Mutating a minibinder against a BON domain-containing protein

The binder covered a mostly helical face of a BON domain-containing protein from the Terrabacteria group, a surface of mixed charged and nonpolar side chains bordered by a strand and a loop. All structures and effects described here came from computation, with nothing measured by experiment.

Target sequence: MPYYWTPYPYPHYYWASYGPYVHRITHSDAEIYDEIKNRMLYDPWVDSNLVNVTVHNGVATLTGTVPSLMEKRAAGDDAWDTPGVVDVHNELVVAP

Starting binder, 79 residues: SLSSREYERLRRDASRIIEEKIERFKEDPSEETLREAMREINDFLDRYPNDKEIYMLDREMRREAEENGMMDVIEDLMR

Predicted structure:
Amino acid sequence: MPYYWTPYPYPHYYWASYGPYVHRITHSDAEIYDEIKNRMLYDPWVDSNLVNVTVHNGVATLTGTVPSLMEKRAAGDDAWDTPGVVDVHNELVVAP
Amino acid sequence: SLSSREYERLRRDASRIIEEKIERFKEDPSEETLREAMREINDFLDRYPNDKEIYMLDREMRREAEENGMMDVIEDLMR
């Protein structure tokens, strides 16, 4: 998203805590994993304990059971917003 | 049975409809126009949960709803 990507953080973006400015060359799968989990930890829409994350070659896979579609979508957003992610497979199951 | 070409047509048709409904919301921000757009999005993503193109439209619609103070409607739709 090269131009007017505004990272307004809502509901899972508290963008004021992010600087979008760091020039990055590459991100290891471990770095991507850590950042995804960190975003979920501080996302009020997501109970990170319910979401298992694996990362392989920049592809994040989300598994687990969450109580609402909103939580599933918010978790997907946290993964997609993480620098270095090239694809997200959101396999979370919604079970109210 | 769904070929790659058939899927691409299905996605393209859904994208067109969804984009039109997002535009209607932008022109008339209301619960009704929001529900119409989100229903189309959720119906498609229920069948094809890993479609990236429609998921990006979902993110756009939710972003627009939030900018208009309508996250309570989103939460209700996505229970």

The target's helical face presented Leu69, Met70, Arg73, Asp77, Trp80 and Asp81, with Trp45 in a loop and Asn90 in the strand. The binder met it mainly through helices 3 and 4. Each step was made on the current lead, initially the starting design, and compared with it.

Step 1. Y55R/E67S was classified as affinity-reducing in the prediction. In binder helix 3, Tyr55 had packed against the target's Arg73 and Trp80, hydrogen-bonding to Asp77 and to the backbone of Arg73 and Asp77. Arg55 kept Trp80 and formed a salt bridge with Asp77, but lost the backbone bonds. Binder Met56 left Trp80, while binder Leu45 gained contact with Arg73. Position 67 made no steady contact in either form, though its effect could not be separated.

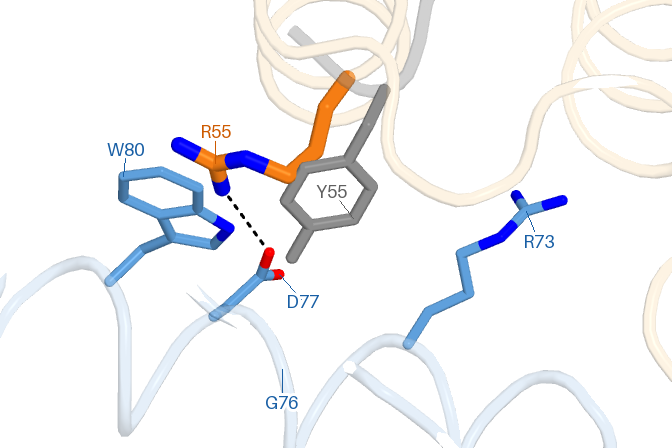
Y55R beside target Arg73, Asp77 and Trp80, with the old side chain gray, the new one orange and target residues blue. Throughout, dashed lines are the polar contacts of just the one model drawn; the text counts only contacts that most of the models share.

Step 2. According to the prediction, the D58E variant bound about as well as the current lead. Glu58, in helix 3, reproduced the packing and salt bridge that Asp58 had made with the target's Arg73, although binder Asn42 lost its hydrogen bond to that arginine. The longer acid apparently offered no advantage, and the lead was unchanged.

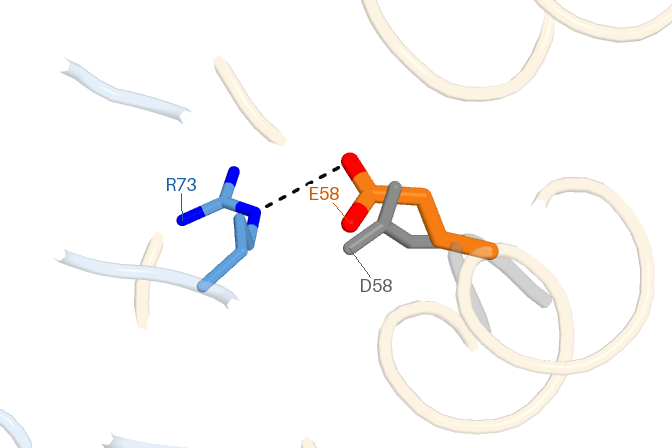
D58E beside target Arg73.

Step 3. In silico, the Y55K variant's affinity declined sharply. No reliable complex was obtained, so the lysine's contacts could not be read. Lysine lacks the ring and hydroxyl that tyrosine had used, and a positive charge close to the target's Arg73 may have been unfavorable.

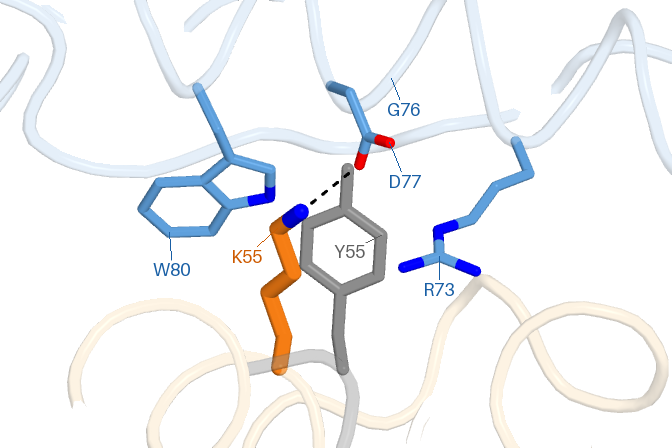
Y55K with target Arg73, Asp77 and Trp80.

Step 4. Variant L45Q/R63Q showed a large loss in predicted affinity and could not be placed confidently on the target. Binder Leu45, in helix 2, had only grazed the target's Arg73, and Arg63, in helix 3, had no steady partner. Such sparse contacts did not explain the loss, and neither mutation was tested alone.

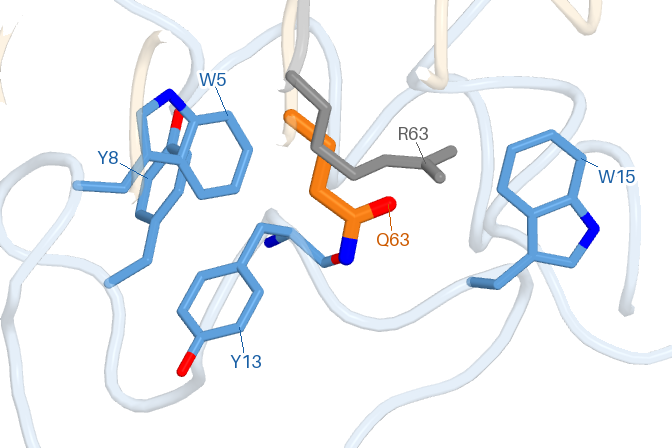
R63Q with target Trp5, Tyr8, Tyr13 and Trp15.

Step 5. Introduced into this binder, Y55Q was a major setback for predicted binding, leaving no dependable bound arrangement. Tyrosine's packing on the target's Arg73 and Trp80 may have mattered in this design, and glutamine's ability to form hydrogen bonds was apparently no substitute.

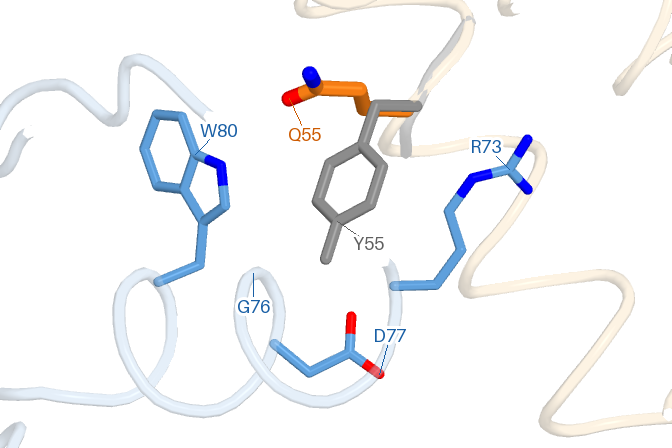
Y55Q laid onto the earlier design's pose, with target Arg73, Asp77 and Trp80.

Step 6. E75L was evaluated, and the computed verdict was a gain. Glu75, in helix 4, had rested against the target's Trp45, and leucine kept that contact while also reaching Met70. Elsewhere, binder Leu45 packed against Arg73 and binder Arg62 against Met70. A nonpolar side chain probably suited the tryptophan and methionine better than a carboxylate, which is costly to shield from water. This variant became the current lead.

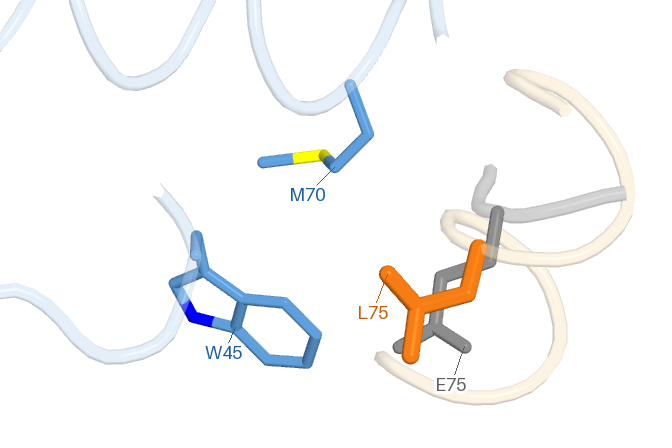
E75L beside target Trp45 and Met70.

Step 7. R59D was classified as strongly affinity-reducing in the prediction, with no trustworthy placement of the binder. Arg59, in helix 3, had packed against the target's Asp77 and formed salt bridges with both Asp77 and Asp81. Aspartate removed that pairing and probably brought repulsion from the two acids.

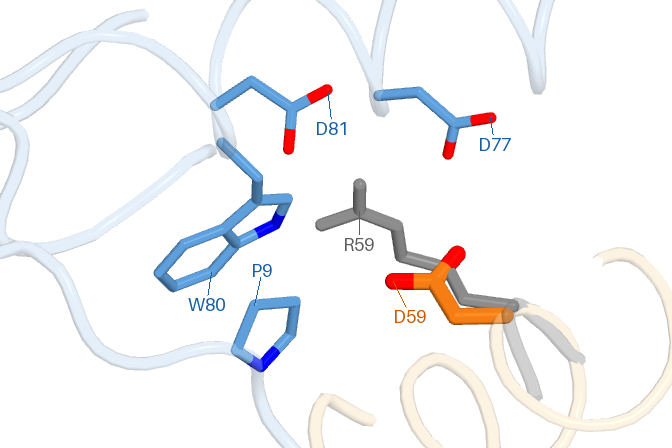
R59D laid onto the earlier design's pose, with target Asp77, Trp80 and Asp81.

Step 8. According to the prediction, the R59M variant bound far worse than the current lead, and its position on the target was uncertain. Methionine offered a long, flexible side chain but no charge to pair with the target's Asp77 and Asp81. Together with step 7, this suggested that the site needed a positive charge.

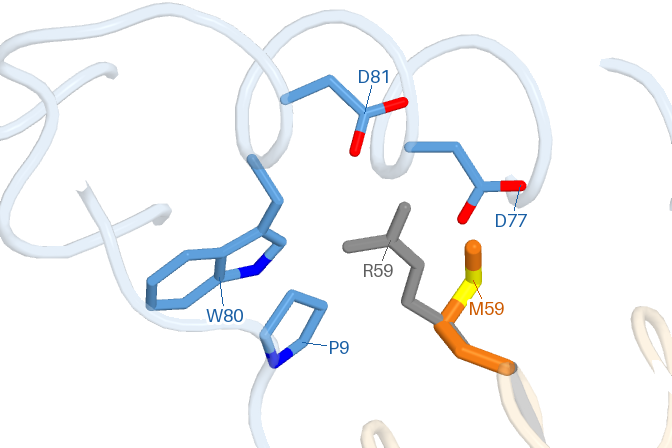
R59M laid onto the earlier design's pose, with target Asp77, Trp80 and Asp81.

Step 9. In silico, the L34I/D58E variant's affinity declined. Position 34, in helix 2, had no steady target contact before or after, and Glu58 preserved the packing and salt bridge with the target's Arg73. However, binder Asn42 and Leu45 both lost contact with that arginine, even as binder Arg62's like charge moved away from it. D58E alone had been neutral on the starting design, so the decline could have reflected L34I, the changed background or the combination.

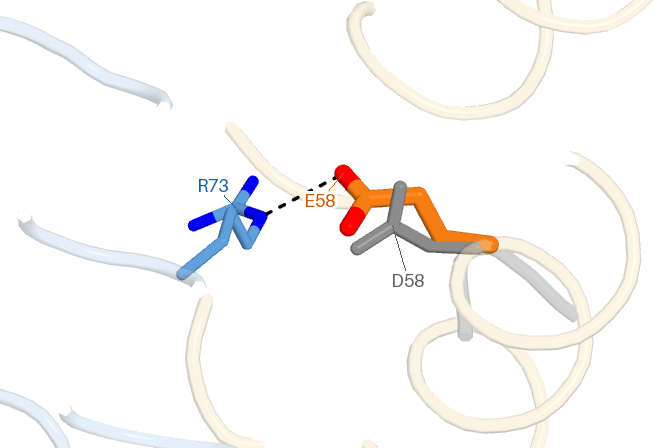
D58E beside target Arg73.

Step 10. Variant M78P showed a large loss in computed affinity. Met78, in helix 4 near the binder's C-terminus, had packed against the target's Leu69, Met70 and Arg73 and made backbone-to-backbone hydrogen bonds with Leu69 and Met70. Proline held none of these, probably because its short, rigid ring could not fill the site and disturbed the helix. The binder shifted, and its Tyr55 and Asp58 stopped packing on Arg73. New contacts, from binder Asp46 to Arg73 and binder Pro49 to Leu69 and Lys72, did not compensate.

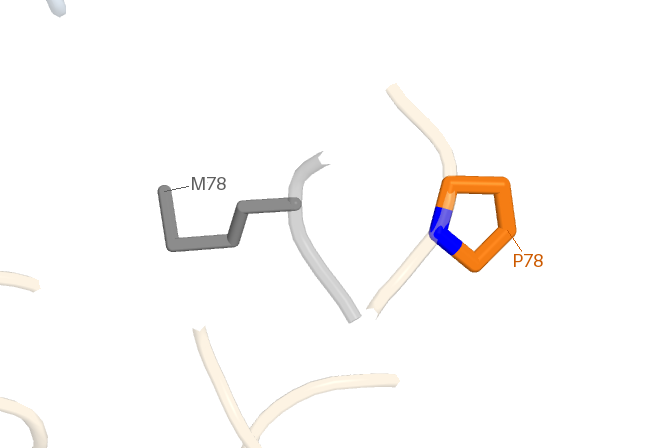
M78P with the old binder laid onto the new pose, where no target residue was close enough to be drawn.

Step 11. Introduced into this binder, M78Y was a severe setback for modelled binding. Tyrosine still packed against the target's Leu69 and Met70, but lost Arg73 and the backbone hydrogen bonds. Binder Leu45 and Asp58 also stopped packing on Arg73, and binder Arg62 left Met70. Methionine's slim, flexible chain seemed to let the two backbones meet in a way that neither replacement allowed.

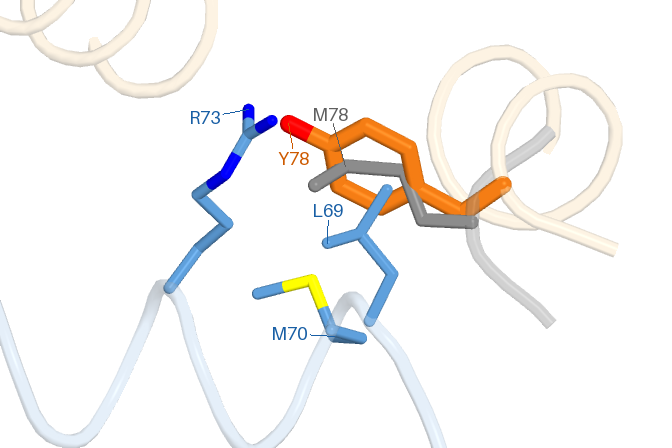
M78Y beside target Leu69, Met70 and Arg73.

Step 12. K52D was evaluated, and the computed verdict was a large loss, with no convincing complex. Lys52, in helix 3, had only brushed the target's Asp87 in the current lead, although in the starting design it had formed a salt bridge there and packed against Trp80. Placing an acid near Asp87 may have introduced repulsion, which would cost more than losing so light a contact.

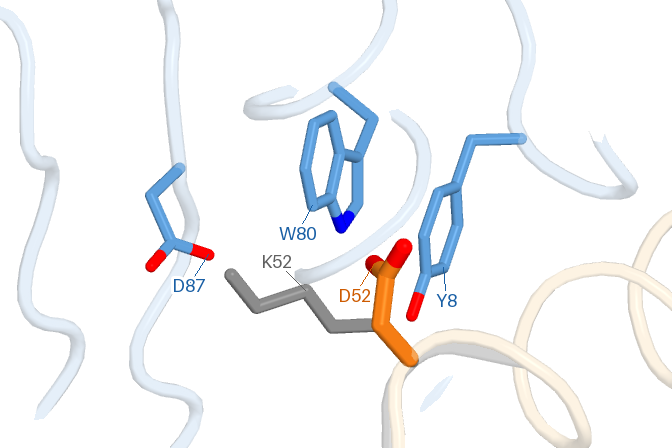
K52D laid onto the earlier design's pose, with target Tyr8, Trp80 and Asp87.

Step 13. Y55S was classified as affinity-neutral in the prediction and was not kept. Serine gave up tyrosine's hydrogen bonds and packing, making only faint contact with the target's Asp77 and Trp80. Meanwhile, binder Met71 gained contact with Trp45, and binder Arg62 moved away from the like charge of Arg73. Tyrosine was thus dispensable in this lead. The contacts did not settle why serine was tolerated when glutamine, lysine and arginine variants had fared poorly, but those were longer polar residues, tested before E75L.

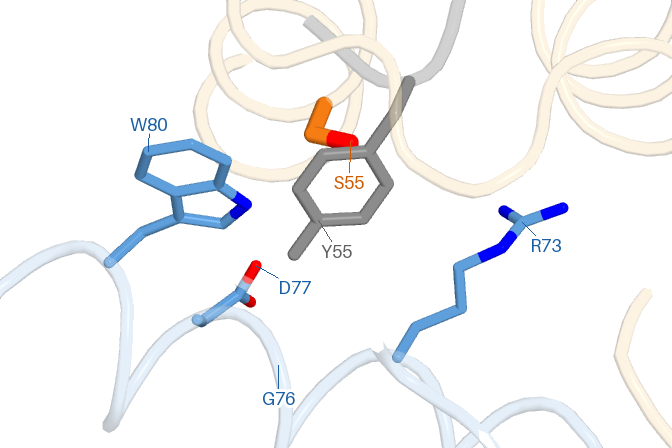
Y55S beside target Arg73, Asp77 and Trp80.

Step 14. According to the prediction, the E23R/Y55L variant bound better, and it became the current lead. Position 23, in helix 1, made no steady target contact in either form. Leu55 lost tyrosine's hydrogen bonds and only lightly touched the target's Arg73 and Trp80. The binder shifted, its Met71 packed against Trp45, its Met56 left Trp80, and its Arg62 no longer crowded Arg73. The gain may have come from this reseating, although serine had produced some of the same changes without benefit. Neither mutation could be credited alone.

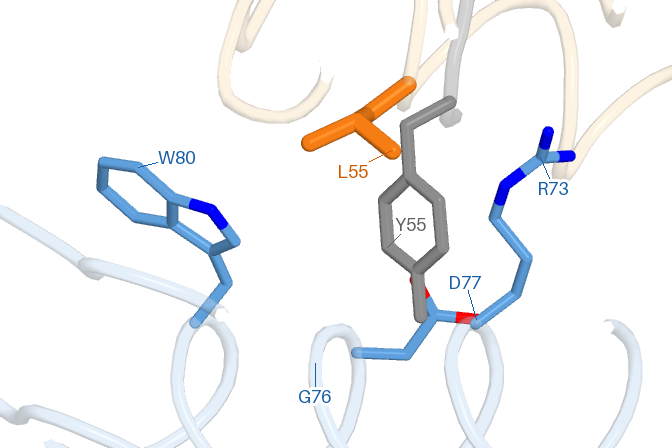
Y55L beside target Arg73, Asp77 and Trp80.

Step 15. In silico, the K52M/R62S variant's affinity fell steeply, and no well-defined complex emerged. In the current lead, Lys52 had packed against the target's Trp80, while Arg62, also in helix 3, had packed against Met70 and formed a salt bridge with Asp77. Removing two positive charges facing an acid-rich surface was a plausible cause, though the share of each was unknown.

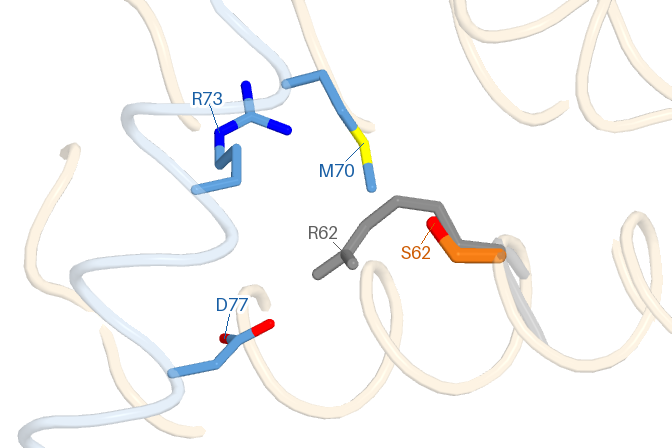
R62S laid onto the earlier design's pose, with target Met70, Arg73 and Asp77.

Step 16. Variant N50I showed a large loss in predicted affinity, and the binder could not be positioned with confidence. Asn50, in the loop before helix 3, had hydrogen-bonded to the backbone of the target's Asn90. Isoleucine's side chain cannot make that bond, and its branched shape may also have strained the loop.

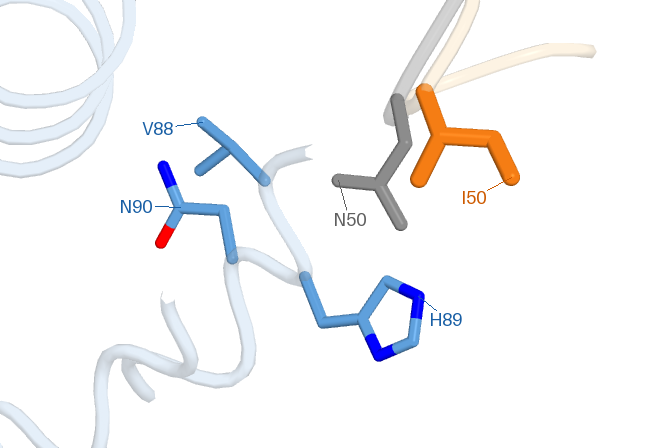
N50I beside target Val88, His89 and Asn90.

Step 17. Introduced into this binder, R59K was an improvement for predicted binding and was kept. Lysine preserved the packing against the target's Asp77 and the salt bridge with Asp81, but gave up arginine's salt bridge with Asp77, which binder Arg62 still supplied. The binder shifted again. Retaining the positive charge fitted steps 7 and 8, though the contacts did not show why lysine surpassed arginine.

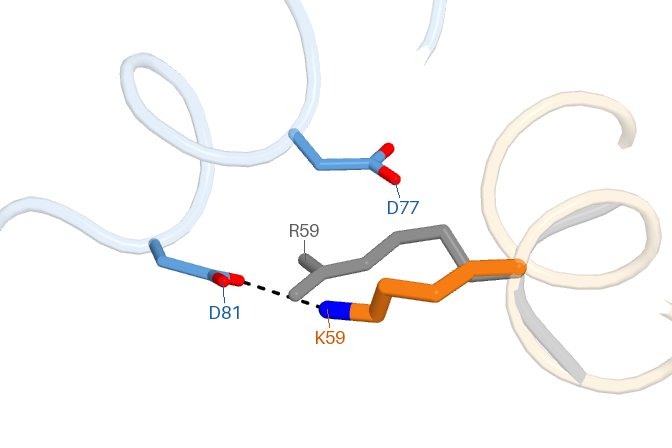
R59K with the old binder laid onto the new pose, beside target Asp77 and Asp81.

The best design overall carried E23R/Y55L/R59K/E75L. It was predicted to bind far better than the starting design, with a confidently modelled interface.

Final binder: SLSSREYERLRRDASRIIEEKIRRFKEDPSEETLREAMREINDFLDRYPNDKEILMLDKEMRREAEENGMMDVILDLMR

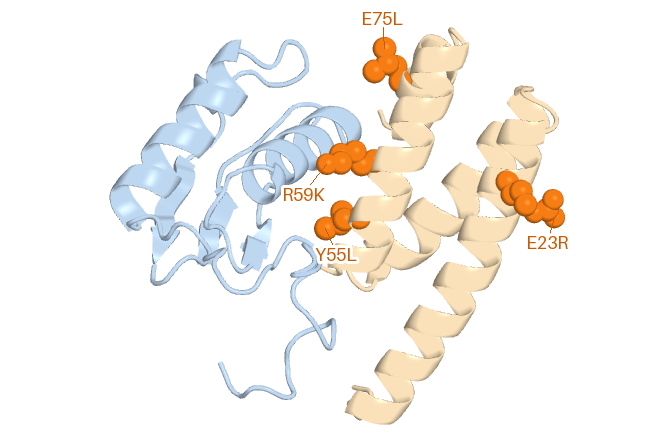
The whole final complex, with the target pale blue, the binder pale orange and the side chains that differ from the start as orange spheres.

The predictions favored nonpolar side chains where helix 4 met the target: binder Met71 and Leu75 against Trp45 and Met70, and Met78 against Leu69, Met70 and Arg73, with its backbone hydrogen bonds intact. Along helix 3 they favored complementary charges, with Lys59 paired to the target's Asp81, Arg62 to Asp77 and Asp58 to Arg73, and Lys52 lying against Trp80. Binder Asn42 and Leu45 further supported Arg73, while Asn50 supplied a polar link to the target's strand. Position 55 did not need an aromatic ring once Leu75 was present, and accepted serine or, alongside E23R, leucine.

The predictions argued against an acid at binder position 52 or 59, an uncharged residue at 59, removing the charges at 52 and 62 together, isoleucine at 50, and proline or tyrosine at 78. Long polar residues at 55 and the L45Q/R63Q pair were also disfavored, at least in the starting design.